# Reading a nanobody interface, side chain by side chain

The target is a DUF3219 domain-containing protein from Bacillaceae.

Target sequence: MKQNLFINDFKIEAEQIMHQFVEKDGRKVNKLTIDFIVSHEDYHDVTTLLYKNNFDVKVPDSNLSFQAKISNYATSITNLYEENSKGTFHLELQEM

Starting nanobody, numbered sequentially rather than by an antibody scheme: QVQLQESGGGLVQAGGSLRLSCAASGSIDSRSIWTWYRQAPGKQREWVATMFFDIGAIYASSVEGRFTLSRDNAKNTVYLQMNSLKPEDTAVYYCNLLNDGREYWGQGTQVTVSS

Folding the sequences together gives this model.
């Protein structure tokens, strides 16, 4: 089931969102692990967004709102038949 | 169709510098995404830095301010300039390319930072 999140008011329909708390410098902070698919049409907009690496993150269905930066980035293997401009992105966003 | 070759690794003293290269053979489109990962023995692979097309780059917090990505489009090559190296930077560094929806990996280049 796809879930929506917003990064700097840019809407992303995620294939999966996992929320957890992690410890940073003695305090509990939010961490989101997000998998989503980016079409060829959206590549430029998404990468222009991710390059900023300072985000207002909102997940309405979970009542989450926090500032974050990327703590981990990876692409997942896309199927060969999807070579026409689709990428699967794995992001981990950690509250600042 | 694309093959990646890393080079530039080696042994260096703490505080020193190295420049890694990742050269691609074959046709690379302008929408390519280049990523460096590293893996130390017995540890999981760690994200280091990513260059998005010709827009810019982002860095893991452990290397930010010390490592810089750059690109030479004429040579289909990205570079990772590593300054102020620390023993914890010791790892095999892997180049990854996302190009036209396909993912390619290099074989890796060893970086060893002695104290």
């Amino acid at each position: 089931m796809k879930q929506n999140l917003f990064i700097n008011d840019f809407k992303i329909e995620a294939e999966q969102i996992m929320h957890q708390f992690v410890e940073k410098d003695g305090r509990k902070v939010n961490k989101l692990t997000i998998d989503f698919i980016v079409s060829h049409e959206d590549y430029h907009d998404v990468t222009t967004l991710l390059y900023k690496n300072n985000f207002d993150v909102k997940v309405p269905d979970s009542n989450l709102s926090f500032q974050a930066k990327i703590s981990n980035y990876a692409t997942s293997i896309t199927n060969l038949y999807e070579e026409n401009s689709k990428g699967t992105f794995h992001l981990e966003l950690q509250e600042m | 169709q694309v093959q990646l070759q890393e080079s530039g690794g080696g042994l260096v003293q703490a505080g020193g510098s190295l420049r890694l290269s990742c050269a691609a053979s074959g046709s690379i489109d302008s929408r390519s995404i280049w990523t460096w990962y590293r893996q130390a023995p017995g540890k999981q692979r760690e994200w280091v830095a990513t260059m998005f097309f010709d827009i810019g780059a982002i860095y893991a917090s452990s290397v930010e301010g010390r490592f810089t990505l750059s690109r030479d489009n004429a040579k289909n090559t990205v570079y990772l300039q590593m300054n102020s190296l620390k023993p914890e930077d010791t790892a095999v560094y892997y180049c990854n390319l996302l190009n036209d929806g396909r993912e390619y990996w290099g074989q890796g280049t060893q970086v060893t930072v002695s104290s």

All structures and binding outcomes here are computer predictions, not measurements.

## CDR2 and its aromatic residues

The first candidate changes phenylalanine 53 to isoleucine in CDR2 and arginine 102 to phenylalanine in CDR3. Phe53 rests against the target's Tyr43 and Thr47, while Arg102 grazes target Leu80. In predicted binding, the variant underperforms the reference, meaning the best design so far, here the starting nanobody. Ile53 makes no lasting contact and Phe102 only brushes target Asn84. Lost aromatic packing may be responsible, but this candidate cannot separate the substitutions.

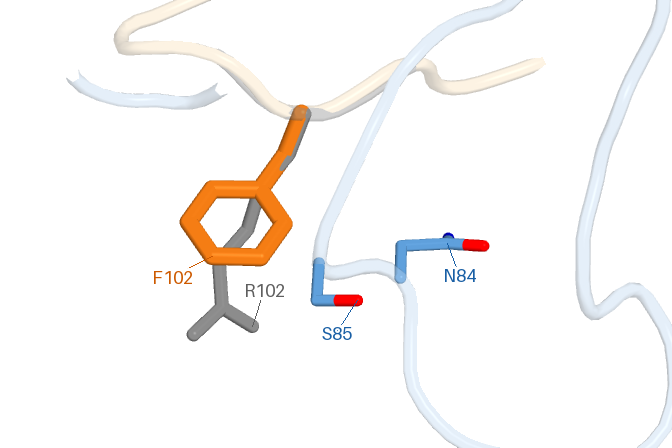
Arginine 102 (gray) to phenylalanine (orange) near target Asn84 and Ser85 (blue), with the old binder overlaid on the new pose. These views use one predicted model apiece and draw its polar contacts as dashes; the description keeps to bonds found in a majority of the models.

Next comes phenylalanine 52 to leucine, replacing a CDR2 ring that lies against target Thr47, Leu50, Tyr51 and Tyr73. Predicted affinity worsens sharply. No reliable bound arrangement emerges, so the new contacts are unknown. Leucine is also hydrophobic, but probably too small to span this patch.

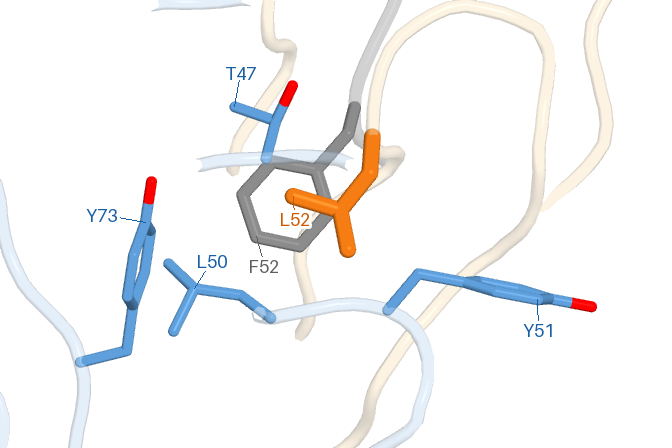
Phenylalanine 52 to leucine, with target Thr47, Leu50, Tyr51 and Tyr73.

## The tip of CDR3

Aspartate 100 to glutamate lengthens a CDR3 side chain that has no consistent target partner. The Glu100 form is predicted to perform on a par with the reference and is not kept. Glutamate finds no partner either, which may explain the tie, although binder Arg31 stops packing against target His44.

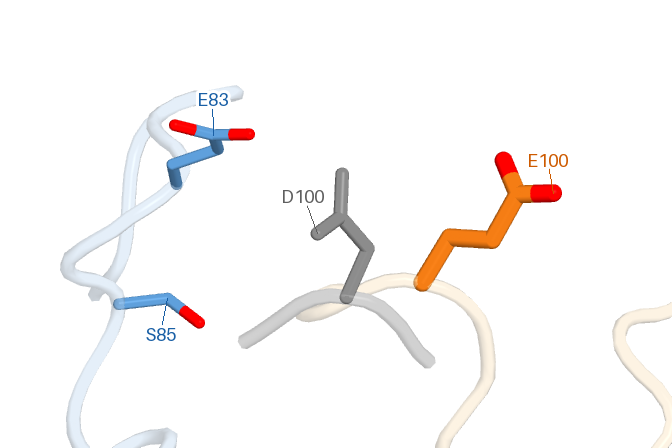
Aspartate 100 to glutamate, near target Glu83 and Ser85.

Threonine 35 to alanine in CDR1 comes with glycine 101 to glutamate in CDR3. Thr35 lightly touches target Tyr73, and Gly101 skims target Tyr43, Thr78 and Lys86. Introducing the pair lowers predicted affinity, and the binder's placement becomes uncertain. Either the trimmed side chain or the added charge could be responsible.

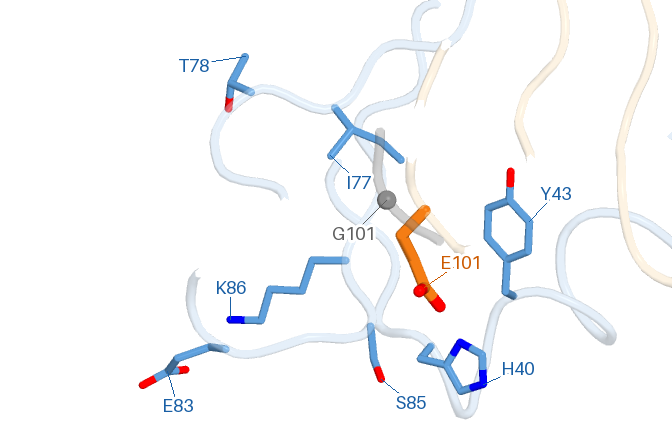
Glycine 101 to glutamate, with target residues including Tyr43, Thr78 and Lys86.

Glycine 101 to phenylalanine puts a ring at that same lightly engaged position. The change helps modelled binding, and this candidate becomes the reference. Phe101 settles against target Ser39, His40, Tyr43, Ile77, Ser85 and Lys86. The ring probably fills a hollow that glycine leaves empty, burying surface without burying a charge.

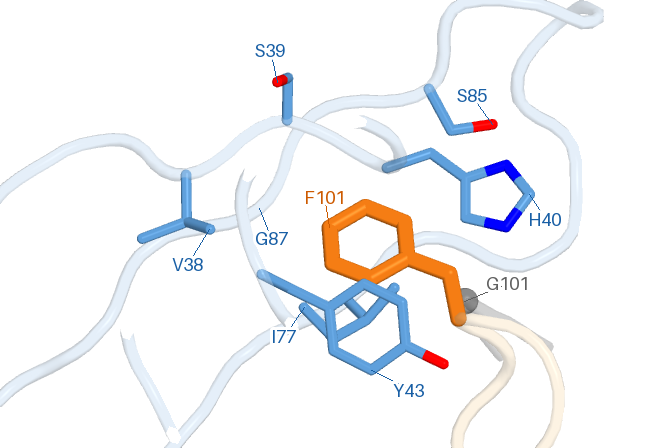
Glycine 101 to phenylalanine among target Ser39, His40, Tyr43, Ile77 and Ser85, with the old binder overlaid on the new pose.

The next substitution is aspartate 100 to threonine. With Phe101 beside it, Asp100 now hydrogen-bonds to target His40. The variant's computed binding falls short of the reference. Thr100 only brushes target His40 and Tyr43. Binder Arg31 loses target His44, while Phe101 loses its packing on target Ile77 and Glu103 its hydrogen bond to that residue's backbone. These scattered losses suggest that position 100 influences how the loop sits.

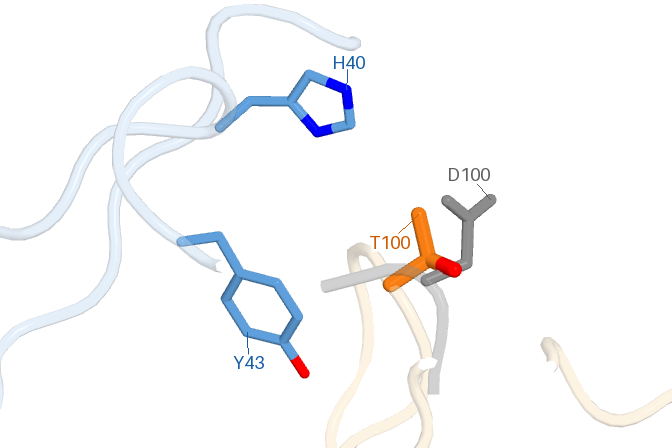
Aspartate 100 to threonine, beside target His40 and Tyr43.

## Around the target's tyrosines

This candidate combines threonine 50 to leucine in CDR2 with arginine 102 to leucine. Thr50 scarcely reaches target Tyr73, and Arg102 now leans on target Asn79. Predicted affinity improves, and both substitutions join Phe101 in the reference. Binder Leu50 packs against Tyr73, and Leu102 against target Asn79 and Tyr81. Binder Thr35 also closes on Tyr73, and Phe101 reaches target Val38. Better cover of the tyrosine rings is a plausible cause, though this comparison credits neither leucine alone.

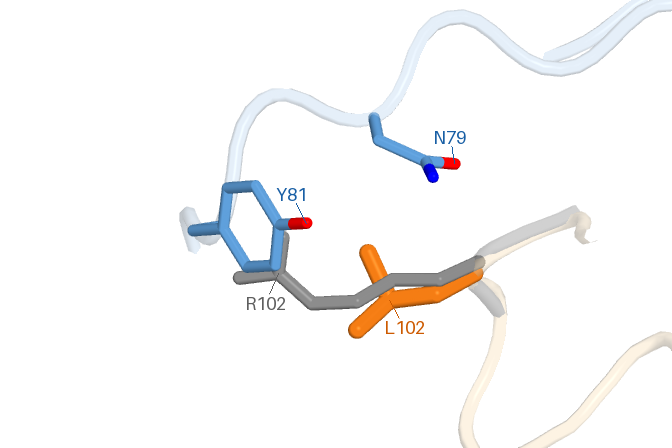
Arginine 102 to leucine, beside target Asn79 and Tyr81.

Leucine 50 to arginine and phenylalanine 101 to leucine alter both the contact with target Tyr73 and the ring lodged by target His40, Tyr43 and Ile77. This form is predicted to perform far worse than the reference, and its complex cannot be modelled with confidence. Arginine may bring charge into a snug site, and leucine may underfill the hollow, but their shares are unknown.

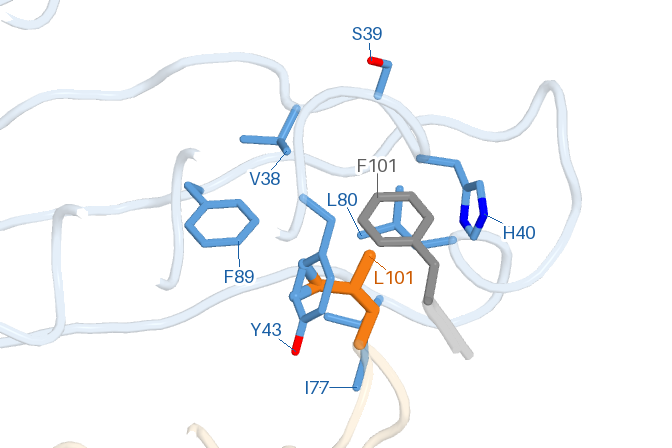
Phenylalanine 101 to leucine, with target residues including Val38, His40, Tyr43 and Ile77.

In CDR1, isoleucine 33 to leucine reshapes a side chain resting on target Thr47. Introducing it leaves expected affinity about where it was, and the reference keeps Ile33. Leu33 meets the same threonine, suggesting that this contact tolerates either branching pattern.

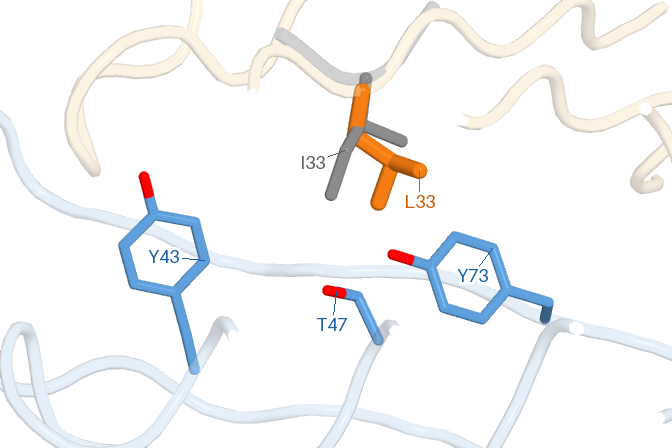
Isoleucine 33 to leucine, with target Tyr43, Thr47 and Tyr73.

Leucine 98 to phenylalanine enlarges a CDR3 residue that touches target Tyr43. The change badly hurts predicted binding. Phe98 still meets Tyr43, but Asp100 loses its hydrogen bond to target His40, and Phe101 parts from target Val38 and Ile77. The bulkier ring probably pushes the loop out of position. A substitution can preserve its own contact while costing its neighbors theirs.

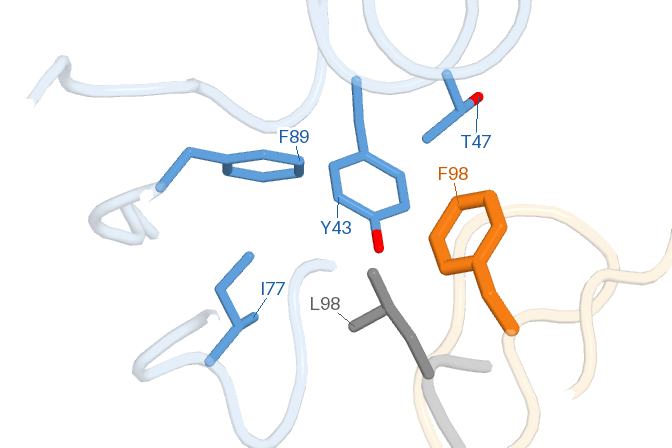
Leucine 98 to phenylalanine, with target Tyr43, Thr47, Ile77 and Phe89.

Leucine 102 to glycine removes the side chain lying against target Asn79 and Tyr81. The variant's modelled binding trails the reference by a wide margin. Gly102 merely grazes target Leu80, Phe101 loses target Val38 and Ser39, and Asp100 switches its hydrogen bond from target His40 to Tyr43. New backbone hydrogen bonds from binder Trp47 and Asn99 do not compensate. Glycine likely both sacrifices packing and loosens the loop.

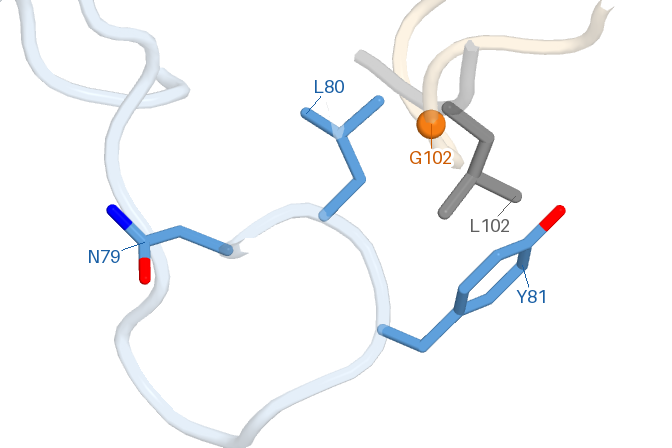
Leucine 102 to glycine, near target Asn79, Leu80 and Tyr81.

Arginine 31 to tyrosine replaces a charged CDR1 residue that leans on target His44. Predicted affinity is maintained, and Arg31 stays in the reference. Tyr31 preserves that packing and hydrogen-bonds through its backbone to target Tyr43, while binder Leu98 reaches target Ile77. The contacts do not explain why these additions bring no gain.

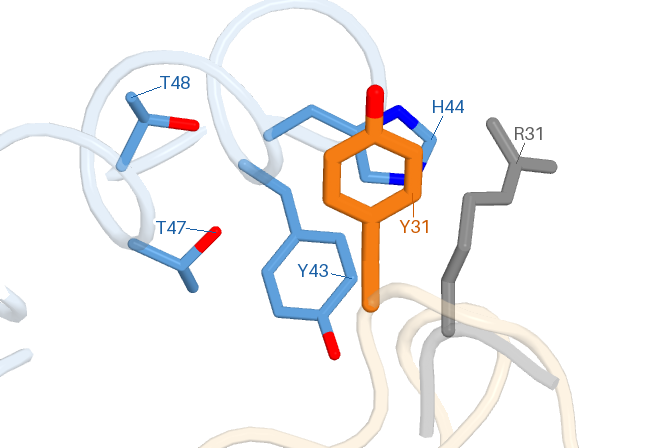
Arginine 31 to tyrosine, with target Tyr43, His44, Thr47 and Thr48.

Leucine 50 to glutamine is paired with leucine 102 to isoleucine. The first leucine covers target Tyr73, and the second target Asn79 and Tyr81. This form is computed to bind far worse than the reference, with no trustworthy pose to inspect. Glutamine adds polarity, and isoleucine branches closer to the backbone, so either could disturb the fit.

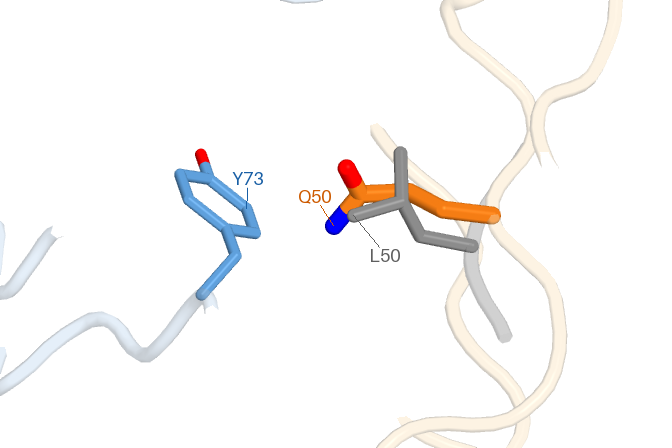
Leucine 50 to glutamine, beside target Tyr73.

## The target's helix and neighboring strand

Phenylalanine 52 to tryptophan widens the CDR2 ring, which currently contacts Thr47, Leu50 and Tyr51 on the target's helix. Introducing it raises predicted affinity, and Trp52 enters the reference. It spans target Leu50, Tyr51 and Tyr73, while binder Arg31 gains hydrogen bonds to target Thr47, Thr48 and the His44 backbone. The gain comes despite losing the salt bridge from binder Glu64 to target Lys69 and the bond from Asp100 to target His40. Together, leucine, phenylalanine and tryptophan suggest that this site rewards a broad aromatic surface.

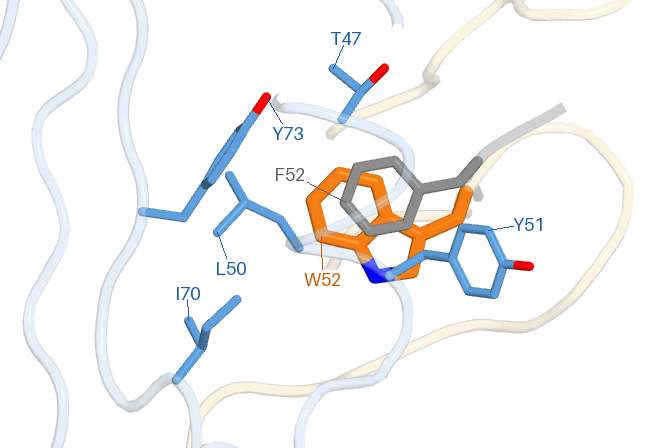
Phenylalanine 52 to tryptophan, with target Thr47, Leu50, Tyr51, Ile70 and Tyr73.

At the base of CDR3, asparagine 96 to tyrosine extends a residue that only just reaches target Thr75. The change severely hurts computed binding. Tyr96 does hydrogen-bond to the side chain and backbone of Thr75, and binder Tyr37, Trp52 and Phe101 gain contacts. However, Arg31 and Phe53 lose their hold on target Thr47, and Thr35 leaves target Tyr73. The large ring may wedge the binder into a poorer overall fit.

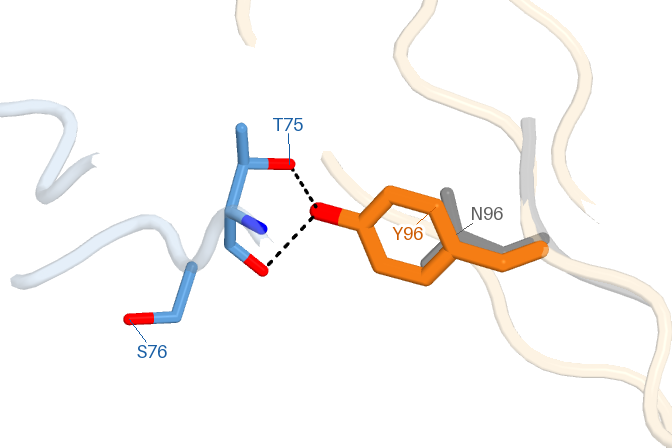
Asparagine 96 to tyrosine, beside target Thr75 and Ser76.

## The flanks of CDR3 and CDR2

Leucine 102 to arginine restores the starting residue where leucine meets target Asn79 and Tyr81. The variant's predicted binding parallels the reference, which retains Leu102. Arginine touches the same residues, probably using the hydrocarbon stretch of its side chain. This points to binder Leu50 as the likelier source of the earlier paired gain, although Trp52 has since changed the setting.

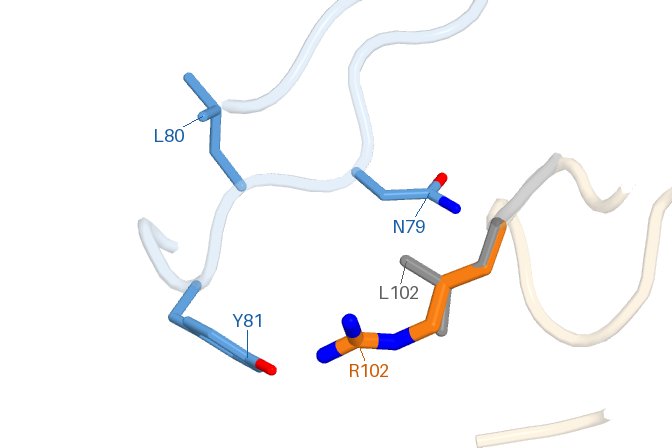
Leucine 102 to arginine, with target Asn79, Leu80 and Tyr81.

Aspartate 100 to serine now accompanies leucine 102 to arginine. In the reference, Asp100 only brushes target His40, while Leu102 covers target Asn79 and Tyr81. Expected affinity drops steeply. Ser100 grazes target Tyr43, and Arg102 holds only Asn79. Phe101 shifts from target Val38 toward His44 and Leu80, and Arg31 and Phe53 lose target Thr47. Since Arg102 alone is tolerated, the serine or the combination is implicated, perhaps through a change in loop shape.

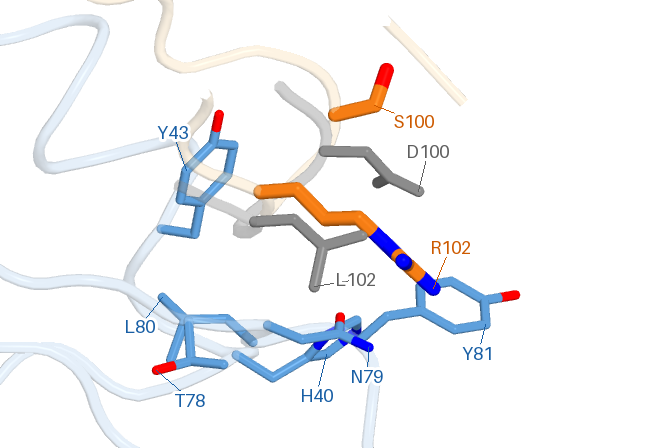
Aspartate 100 to serine and leucine 102 to arginine, with target residues including His40, Tyr43, Asn79 and Tyr81.

Phenylalanine 53 to isoleucine, this time alone, replaces a ring lying on target Thr47 and Tyr51. The Ile53 form is predicted to perform worse than the reference. It has no stable target contact, and Arg31 loses its hydrogen bonds to the helix, although the binder's Ile55 backbone bonds to Tyr51 and Asp100 to target His40. The ring seems to supply a reach that isoleucine lacks.

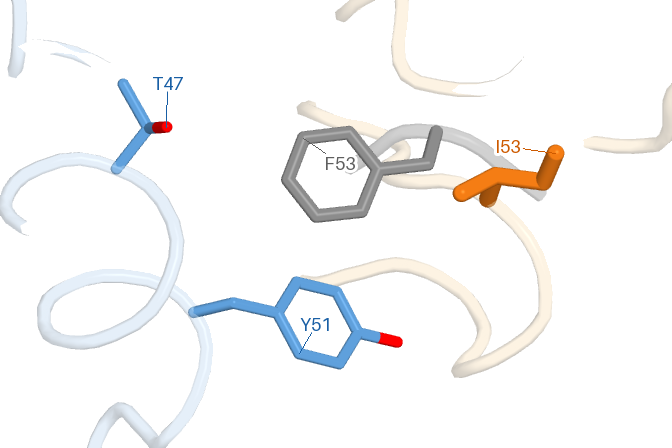
Phenylalanine 53 to isoleucine, beside target Thr47 and Tyr51.

## The whole interface

The best design carries threonine 50 to leucine, phenylalanine 52 to tryptophan, glycine 101 to phenylalanine and arginine 102 to leucine. It is predicted to bind far better than the starting nanobody, and its interface is modelled with confidence.

Final sequence: QVQLQESGGGLVQAGGSLRLSCAASGSIDSRSIWTWYRQAPGKQREWVALMWFDIGAIYASSVEGRFTLSRDNAKNTVYLQMNSLKPEDTAVYYCNLLNDFLEYWGQGTQVTVSS

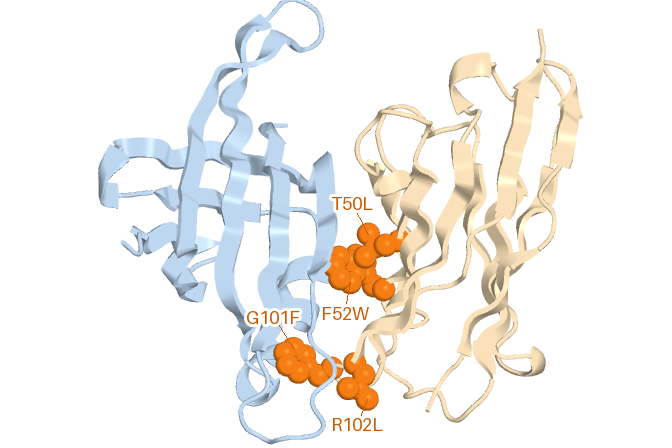
The final complex, with the target pale blue, the binder pale orange and the substituted side chains as orange spheres.

The predictions favor a binder anchored by aromatic rings: Trp52 against target Leu50, Tyr51 and Tyr73, Phe53 beside it on the helix, and Phe101 among target His40, Tyr43 and Ile77. They also appear to favor leucine at binder position 50, over target Tyr73. Framework Trp47 lies along target residues 70 to 73, and binder Glu103 hydrogen-bonds to target Thr75 and the Ile77 backbone, though no candidate tests either.

Other binder positions allow some choice: leucine or arginine at 102, isoleucine or leucine at 33, and arginine or tyrosine at 31. Position 100 seems best left acidic, even when it makes little contact.

The predictions argue against replacing the rings at 52 and 53 with smaller aliphatic side chains, crowding 96 or 98 with aromatics, or placing glycine at 102. Polar or charged replacements for binder Leu50, and glutamate or leucine at 101, also look unpromising, though they appear only in paired substitutions. Overall, the modelled target favors added bulk where there is room for it and the neighboring anchors stay seated.